The target is a DUF7124 domain-containing protein from Natronomonas, or possibly one domain of it.

Target sequence: MTDDAERITLAFELAALERLADPAGVIRDTMGWTSHLGIISDEPTHLVRKRARDYGFNPDFLPGPRSRHESLPKVKGQPEHDADRYILVAAHDDIEDAAERHGWEYRPVAEAAETAGWVLATETDDDEEHTGWP

The binder is an antibody Fv with a heavy chain (HC) and a light chain (LC), each numbered sequentially.

Starting design: VH: EVQLQQSGAELVKPGASVKLSCKASGYTFTLYGMHWVKQRPGRGLEWIGRINPNNGNTKYNEKFKSKATLTVDKPSSTAYMQLSSLTSEDSAVYYCARSKYALLPDFDYWGQGTTLTVSS VL: QAVVTQESALTTSPGETVTLTCRSSTGAVTKSHDVNWVQEKPDHLFTGLIGGTNRRTPGVPARFSGSLIGNKAALTITGAQTEDEAIYFCALLYSGVFVFGGGTKLTVL

Predicted complex (target, then binder):
Amino acid sequence: MTDDAERITLAFELAALERLADPAGVIRDTMGWTSHLGIISDEPTHLVRKRARDYGFNPDFLPGPRSRHESLPKVKGQPEHDADRYILVAAHDDIEDAAERHGWEYRPVAEAAETAGWVLATETDDDEEHTGWP
Amino acid sequence: EVQLQQSGAELVKPGASVKLSCKASGYTFTLYGMHWVKQRPGRGLEWIGRINPNNGNTKYNEKFKSKATLTVDKPSSTAYMQLSSLTSEDSAVYYCARSKYALLPDFDYWGQGTTLTVSS
Amino acid sequence: QAVVTQESALTTSPGETVTLTCRSSTGAVTKSHDVNWVQEKPDHLFTGLIGGTNRRTPGVPARFSGSLIGNKAALTITGAQTEDEAIYFCALLYSGVFVFGGGTKLTVL
């Protein structure tokens, strides 16, 4: 890490990680160049924490009791997540306007995958257990 | 200390194929994107495609989908571009270029270029 | 495919401020285009200067800055030096595909 390195806080929607074929590998890629890396979700915190463990990853932030929309300003407002840029990789487009309002650069996961060379998951018969719908 | 060392100039006949190489050093090869760019005089730069060295996933400019094939060899930290069915339109200087972040591609280091001449 | 347009040539003098622009045929240039500026010096010497619209690559002189101005991307050289005489390319990202502009030849007299 150089003195000129731009500090980046990256948030994944849980649903975006679930659309990747290798979420653990994607997390390892992003840990190499992000200052802070975490998850936002409308799912209960214990479920999000379990998924992070399944990916082999201890997030710098989790949603707590907050919705995805509430998490965006909260994470940005905390000094321990201070950064020059705030980037959201999302599965849902309903959060795009909120991301822009709170200074997060919105990246749909399919477009992020095209840019970064991440492989999207293929659906299977029983691969629907966490769809991201309340 | 980051270096991208490209293979030497190639003189080839139409209809042949060629495989150009780009050997990376001074950084962790799998954490950064590798891009290939074509330069012809008066035509500027054309982006050919990108490969994620960690998983081999590729993205191509549509113009080059049937022309170029990008691969990597992780143990040697080397990226390759094969160009097939060569014509005189493929005569150019070809560069490899590193993007600093996979998701946020910032070009930083470029190879010295490989001159390809396709001549009957 | 989108077309990215740059001035073909600009002339400046040492110590002057010069701004190069980069326009997208699809509309306003935004931060989501991840604008890159690349410098080509004689003998095919390419160096990345700016990524992400305004993020200076480590080692690039502070006189180089990137911004968005009036729906275009801009590269500003504040206090141009004779060694800044070069061709400057911008590149815009469209859904994982980069498109380069035609390049601006900057002459520093």
């Amino acid at each position: 890490m150089t003195d000129d390195a731009e500090r980046i806080t990256l948030a994944f929607e849980l649903a975006a990680l679930e659309r990747l074929a290798d979420p653990a590998g994607v997390i390892r890629d992003t840990m190499g160049w992000t200052s802070h890396l975490g998850i936002i979700s409308d799912e209960p915190t214990h479920l999000v924490r379990k998924r992070a463990r399944d990916y082999g990853f201890n997030p710098d932030f989790l949603p707590g009791p907050r919705s995805r929309h509430e998490s965006l300003p909260k994470v940005k407002g905390q000094p321990e997540h201070d950064a020059d840029r705030y980037i959201l990789v999302a599965a849902h487009d309903d959060i795009e306007d909120a991301a822009e309002r709170h200074g997060w650069e919105y990246r749909p996961v399919a477009e992020a995958a095209e840019t970064a060379g991440w492989v999207l998951a293929t659906e299977t018969d029983d691969d629907e257990e966490h769809t991201g719908w309340p | 200390e980051v270096q991208l060392q490209q293979s030497g100039a190639e003189l080839v006949k139409p209809g042949a194929s060629v495989k150009l190489s780009c050997k990376a050093s001074g950084y962790t090869f799998t954490l950064y994107g590798m891009h290939w760019v074509k330069q012809r005089p008066g035509r500027g730069l054309e982006w050919i495609g990108r490969i994620n060295p960690n998983n081999g996933n590729t993205k191509y400019n549509e113009k080059f989908k049937s022309k170029a094939t990008l691969t990597v060899d992780k143990p040697s930290s080397t990226a390759y571009m094969q160009l097939s069915s060569l014509t005189s339109e493929d005569s150019a200087v070809y560069y490899c270029a590193r993007s600093k972040y996979a998701l946020l591609p910032d070009f930083d280091y470029w190879g010295q270029g490989t001159t390809l001449t396709v001549s009957s | 495919q989108a077309v990215v347009t740059q001035e073909s040539a600009l002339t400046t003098s040492p110590g002057e401020t010069v701004t190069l622009t980069c326009r997208s045929s699809t509309g306003a240039v935004t931060k989501s285009h991840d604008v890159n500026w690349v410098q080509e010096k004689p003998d095919h010497l390419f160096t990345g200067l700016i990524g992400g619209t305004n993020r200076r690559t480590p080692g690039v002189p502070a006189r180089f800055s990137g911004s968005l101005i009036g729906n275009k991307a801009a590269l500003t050289i504040t206090g141009a030096q004779t060694e800044d005489e070069a061709i400057y390319f911008c590149a815009l990202l469209y859904s994982g595909v980069f498109v380069f502009g035609g390049g601006t030849k900057l002459t520093v007299l």

The site combines helical stretches around target W33 and E111 to A116, strands carrying I8, R85, I87, V89, E105 and R107, and loops carrying E6 and G117 to V119. Every structure and binding outcome here is computed, not measured. Each step edits the baseline, the best design so far. Binder residues carry an HC or LC label; unlabelled residues belong to the target.

## Step 1: HC N54F + HC P105A

HC N54, in CDR-H2, has no steady target contact, while HC P105, in CDR-H3, rests against T115. Does the binder attach better after these swaps?

Prediction: No, it attaches far less well.

No reliable pose emerges. Losing proline's rigidity may loosen CDR-H3, or the phenylalanine may fit poorly, but the pair cannot be separated.

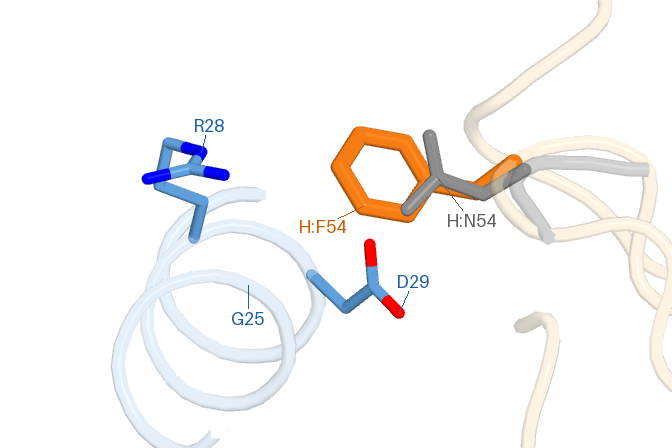
HC N54F overlaid on the baseline pose near G25, R28 and D29, with the old side chain gray, the new one orange and target residues blue. These views use one predicted model apiece and draw its polar contacts as dashes; the text counts only contacts that most of the models share.

## Step 2: HC N54D

This swap gives the same unengaged asparagine a negative charge. Is it a help, a hindrance or neither?

Prediction: Neither, really.

The aspartate finds no steady partner either, which probably explains the indifference. HC N57 loses its contact with V119 at no apparent cost.

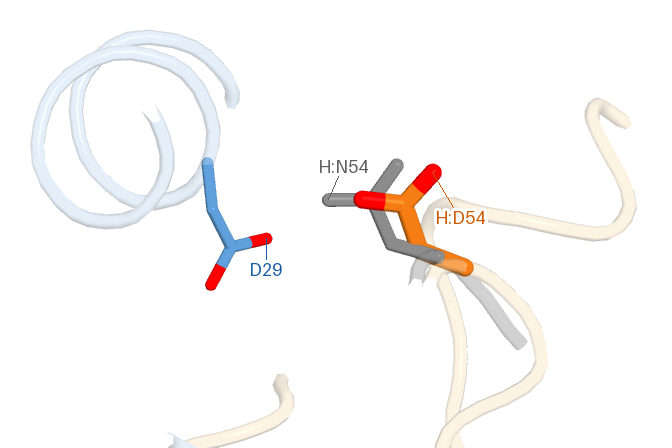
HC N54D with target D29.

## Step 3: HC Y101F + LC D34Q

HC Y101, in CDR-H3, lies against W33, and LC D34, in CDR-L1, forms a salt bridge with R107. Does this pair gain affinity?

Prediction: No, affinity falls sharply.

The complex has no dependable pose. One swap removes a hydroxyl and the other a charge, and either or both could be responsible.

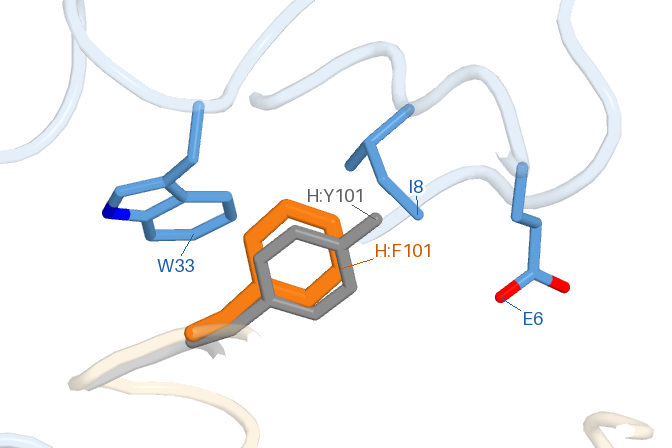
HC Y101F with target E6, I8 and W33.

## Step 4: LC D34E + LC S95H

LC D34 pairs with R107, while LC S95, in CDR-L3, only grazes E111 and E114. Which way do these swaps push binding?

Prediction: Nowhere; it stays put.

The longer glutamate bridges both R85 and R107 but also approaches the negative E105, so attraction and repulsion may cancel. The histidine remains as peripheral as the serine.

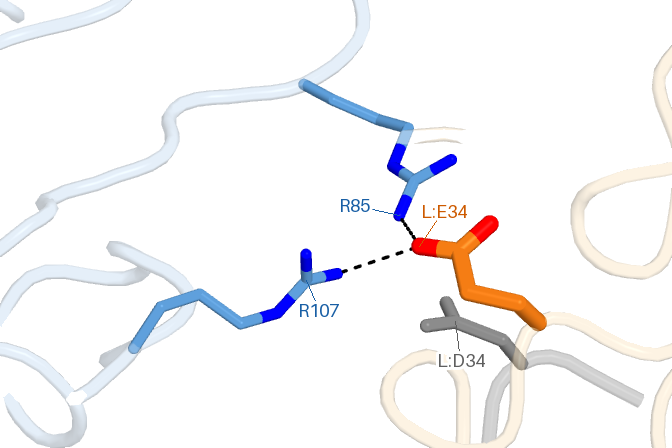
LC D34E with target R85 and R107.

## Step 5: LC R55L + LC L93F

LC R55, in CDR-L2, forms a salt bridge with E6 but sits near the like-charged R85. LC L93, in CDR-L3, touches T115. Does the binder hold on better with both replaced?

Prediction: No, it holds much less well.

The pose shifts. The leucine lies against R85, the phenylalanine still meets T115, and HC D106 gains a salt bridge to R85. Losing the charge pair with E6 may outweigh that gain, though the larger ring could also be at fault.

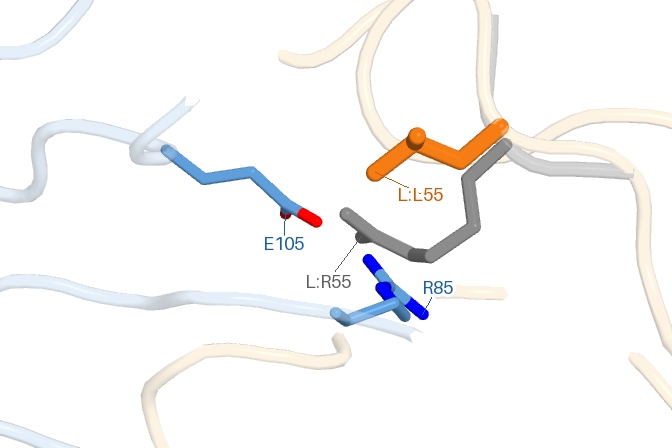
LC R55L with target R85 and E105, the old binder overlaid on the new pose.

## Step 6: LC G96Y

LC G96, in CDR-L3, just brushes E114 and T115. What is the verdict on a tyrosine here?

Prediction: A major hindrance.

No convincing pose is found, and this single swap accounts for it. There may be no room for a ring so close to the helix, or the loop may need a backbone shape that glycine adopts most easily.

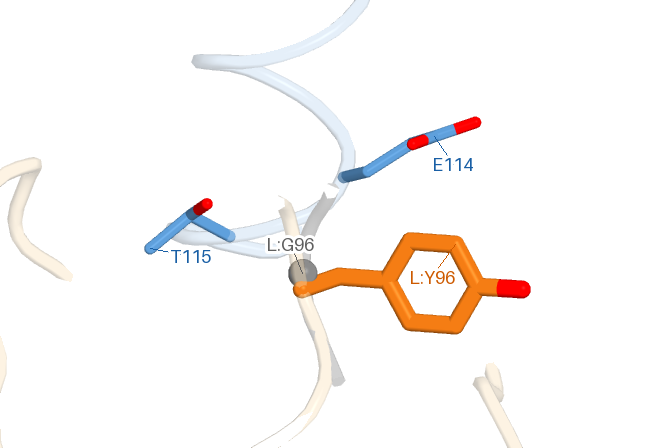
LC G96Y with target E114 and T115.

## Step 7: HC A102F + LC R55K

HC A102, in CDR-H3, sits against A116, and LC R55 pairs with E6. Do these swaps raise affinity?

Prediction: No, affinity is essentially unchanged.

The phenylalanine reaches only A116, as the alanine did. The lysine keeps the E6 salt bridge and leans on R85, while HC D106 comes near the like-charged E6. Both new residues seem largely to repeat their predecessors' jobs.

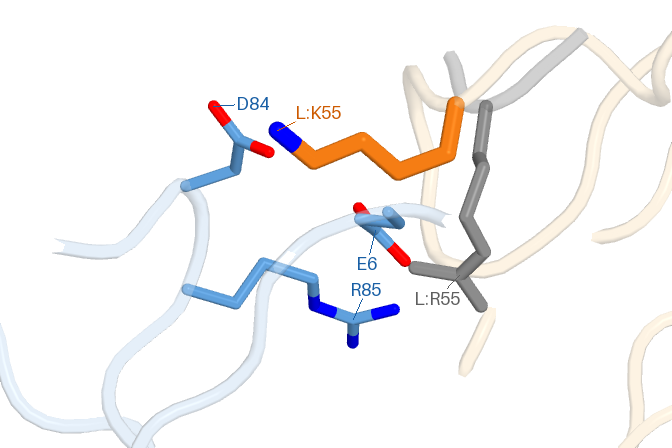
LC R55K with target E6, D84 and R85.

## Step 8: HC R50Y + HC L103Q

HC R50, in CDR-H2, hydrogen-bonds to the backbone of E114. HC L103, in CDR-H3, nestles among W33, A112 and W118. In which direction does binding move?

Prediction: Steeply downward.

No trustworthy pose remains. A polar glutamine probably suits that hydrophobic patch poorly, and tyrosine may be unable to reproduce arginine's hydrogen bond. Neither swap is tested alone.

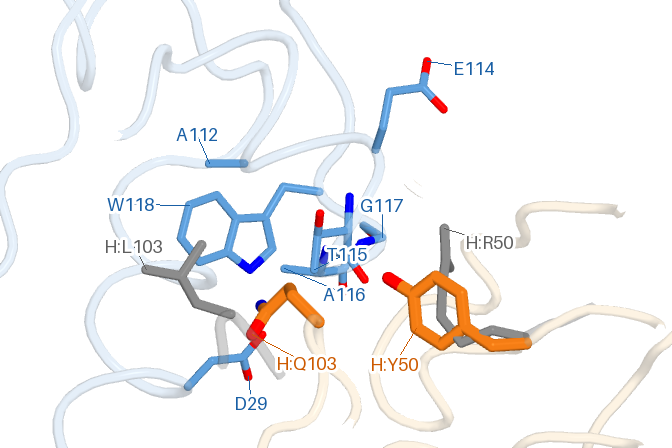
HC R50Y + HC L103Q overlaid on the baseline pose, with target residues including A112, E114 and W118.

## Step 9: HC L103M + LC S95Y

HC L103 contacts W33, A112 and W118, while LC S95 hardly reaches E111 and E114. Does the binder attach better after this pair?

Prediction: Yes, it attaches better, and this becomes the baseline.

In a shifted pose, the methionine keeps leucine's partners and adds V89 and R107. The tyrosine settles against E111, and HC N57 gains a hydrogen bond to the G117 backbone. Broader packing is a plausible reason, though either swap could supply the gain.

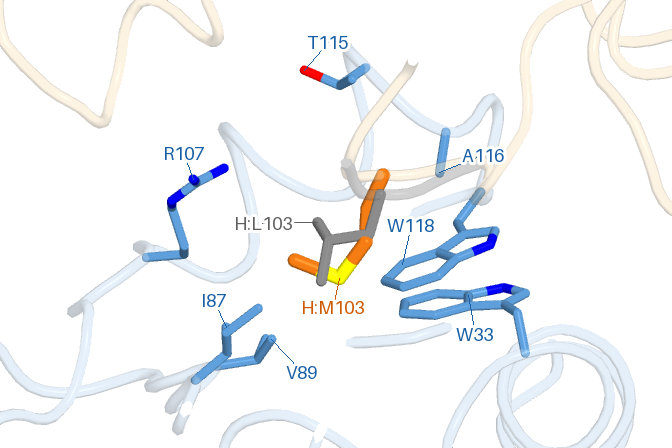
HC L103M with target residues including W33, V89, R107 and W118.

## Step 10: HC N55R + LC R55K

HC N55, in CDR-H2, hydrogen-bonds to the G117 backbone, and LC R55 bridges to E6. Help, hindrance or neither?

Prediction: A serious hindrance.

The pose moves: the arginine pairs with D22, the lysine pairs with E105 instead of E6, and LC L93 leaves T115. The new salt bridges may draw the binder out of position. Step 7 tolerated the lysine, which casts suspicion on the arginine, although that baseline was different.

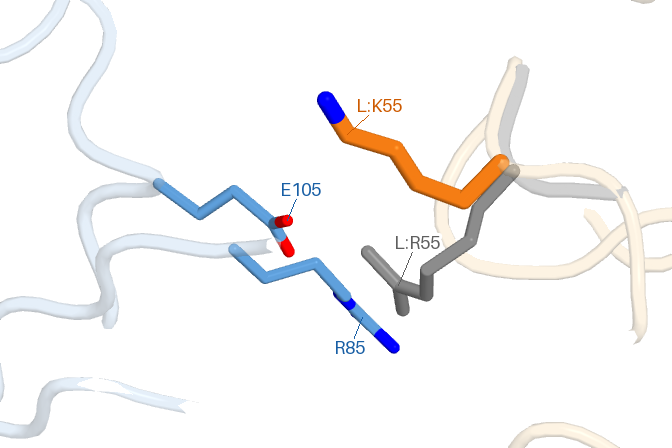
LC R55K with target R85 and E105, the old binder overlaid on the new pose.

## Step 11: HC N55F

Here the asparagine bonded to the G117 backbone becomes an aromatic residue. Is this a gain-of-affinity swap?

Prediction: No, affinity stays about the same.

The ring lies against D22, G25, V26 and W118, while HC N52 and HC N57 add contacts with G117 and V119, respectively. The extra packing may repay the lost hydrogen bond.

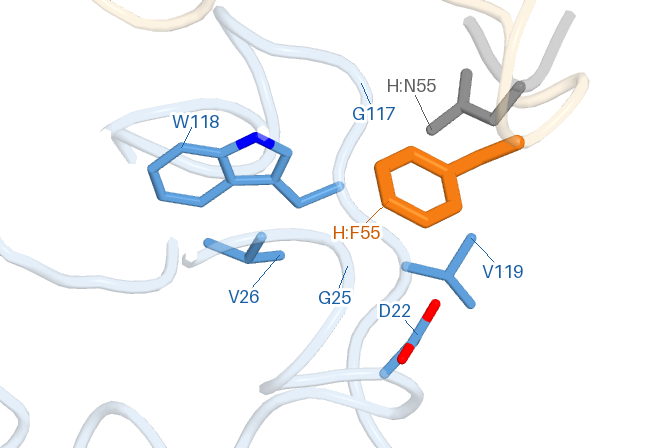
HC N55F with target residues including D22, G25, V26 and W118.

## Step 12: HC L104I

HC L104, in CDR-H3, touches W33 and I87 in this baseline. Where does its isomer take binding?

Prediction: Nowhere in particular.

Isoleucine keeps W33 and loses I87. A similarly sized hydrophobic side chain appears to be enough.

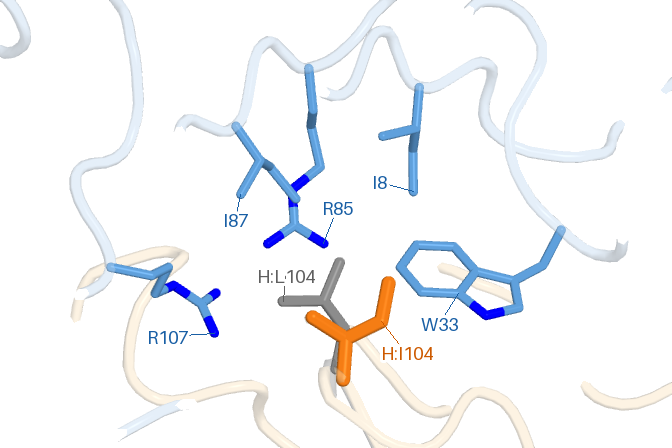
HC L104I with target residues including W33 and I87.

## Step 13: HC A102K

HC A102 contacts only A116. Does the binder attach better with a lysine there?

Prediction: Yes, and the swap joins the baseline.

The contacts do not explain the gain: lysine still meets just A116, and HC N57 loses its hydrogen bond to G117. Attraction to the nearby D29 is a possibility, and would fit the lack of benefit from uncharged phenylalanine in step 7.

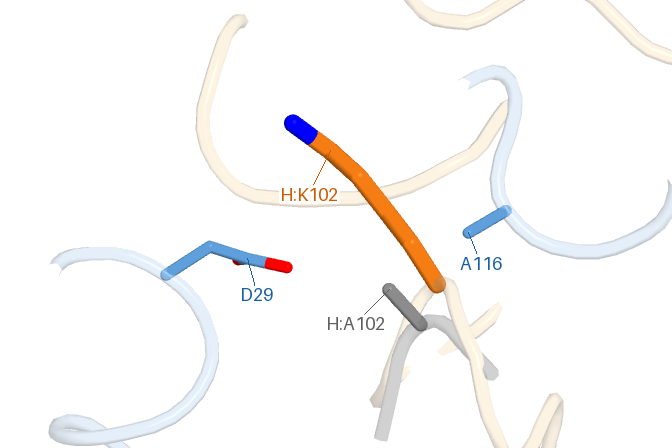
HC A102K with target D29 and A116.

## Step 14: HC M103A

HC M103 now fits among W33, V89, A112 and W118. What is the verdict on trimming it to alanine?

Prediction: A large hindrance.

Alanine retains only W33 and W118, the pose shifts, and HC N52 loses a hydrogen bond to G117. New contacts from HC Y101 to I8 and HC K102 to D29 do not compensate. A methyl group probably leaves this hydrophobic patch underfilled.

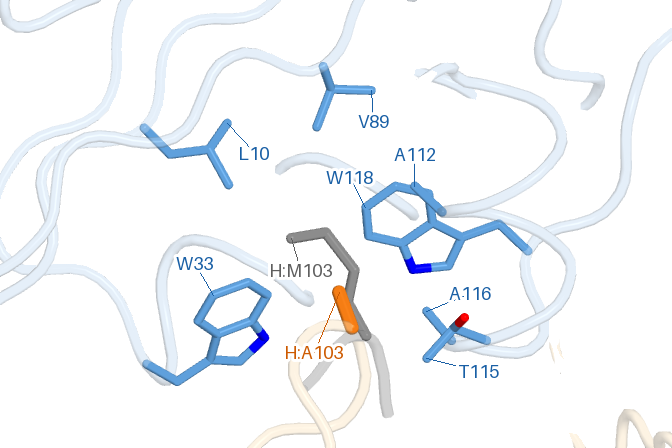
HC M103A with target residues including W33, V89, A112 and W118.

## Step 15: HC Y32P + LC D34Y

HC Y32, in CDR-H1, has no steady target contact, while LC D34 still pairs with R107. Do these swaps increase affinity?

Prediction: Yes, affinity improves, and both are carried forward.

The proline has no steady contact either, and the tyrosine only skims R85 and R107, giving up the salt bridge. Elsewhere, HC L31 meets G32, HC K100 bridges to E6, and HC N57 replaces HC N52 in bonding to G117, while LC R55 stops packing against E6. The benefit may be indirect, through loop positioning, and cannot be assigned to one swap.

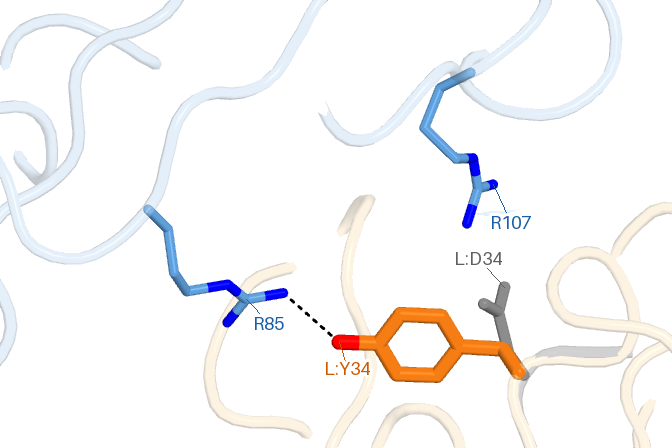
LC D34Y with target R85 and R107, the old binder overlaid on the new pose.

## Step 16: HC M103L

HC M103 touches W33, V89, R107, A112 and W118, and makes a backbone hydrogen bond with R107. Which way does restoring leucine push binding?

Prediction: Neither way, so methionine stays.

Leucine keeps the hydrogen bond and the packing with W33, A112 and W118, while HC N52, HC N54 and HC K102 pick up contacts with D29. Either side chain seems to fill the patch adequately. This hints that LC S95Y mattered in step 9, though the surroundings have since changed.

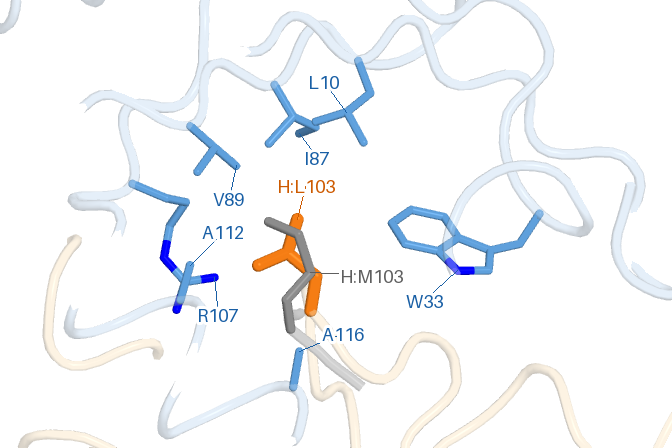
HC M103L with target residues including W33, V89, R107 and A112.

## What this target wants

The best design comes from step 15 and carries HC Y32P + HC A102K + HC L103M + LC D34Y + LC S95Y. It is predicted to bind far better than the start, with a confidently modelled interface.

Final design: VH: EVQLQQSGAELVKPGASVKLSCKASGYTFTLPGMHWVKQRPGRGLEWIGRINPNNGNTKYNEKFKSKATLTVDKPSSTAYMQLSSLTSEDSAVYYCARSKYKMLPDFDYWGQGTTLTVSS VL: QAVVTQESALTTSPGETVTLTCRSSTGAVTKSHYVNWVQEKPDHLFTGLIGGTNRRTPGVPARFSGSLIGNKAALTITGAQTEDEAIYFCALLYYGVFVFGGGTKLTVL

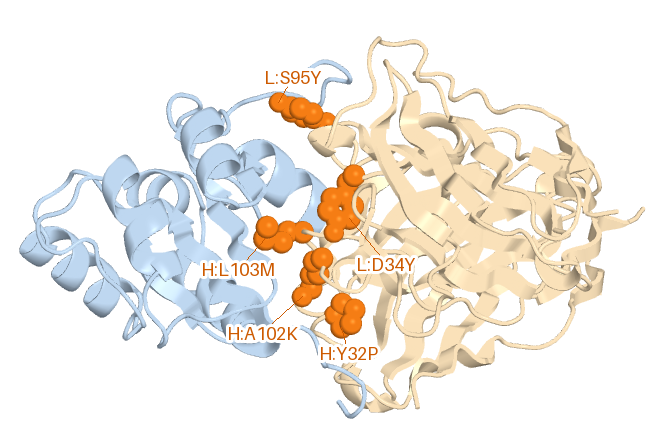
The final complex, with the target pale blue, the binder pale orange and side chains that differ from the start as orange spheres.

The predictions favor a hydrophobic CDR-H3 core: methionine or leucine at HC 103 against W33, A112 and W118, with leucine or isoleucine at HC 104. HC Y101 and HC P105 flank it, against W33 and T115.

Around that core, they favor positive charges facing the target's acids. Lysine at HC 102 helps on its own and pairs with D29 in the final model, where HC K59 pairs with E114, and HC K100 and LC R55 with E6. CDR-H2 adds hydrogen bonds to the backbone from E114 to G117. Tyrosine at LC 95, tyrosine at LC 34 and proline at HC 32 are also favored, though each arrived with another swap.

The clearest things to avoid are a tiny side chain at HC 103 and a bulky one at LC 96. Paired swaps also caution against glutamine at HC 103, arginine at HC 55 and an uncharged LC 55. Finally, salt bridges alone are a poor guide here: predicted binding falls in step 10 despite new ones, and rises in step 15 as the one to R107 disappears.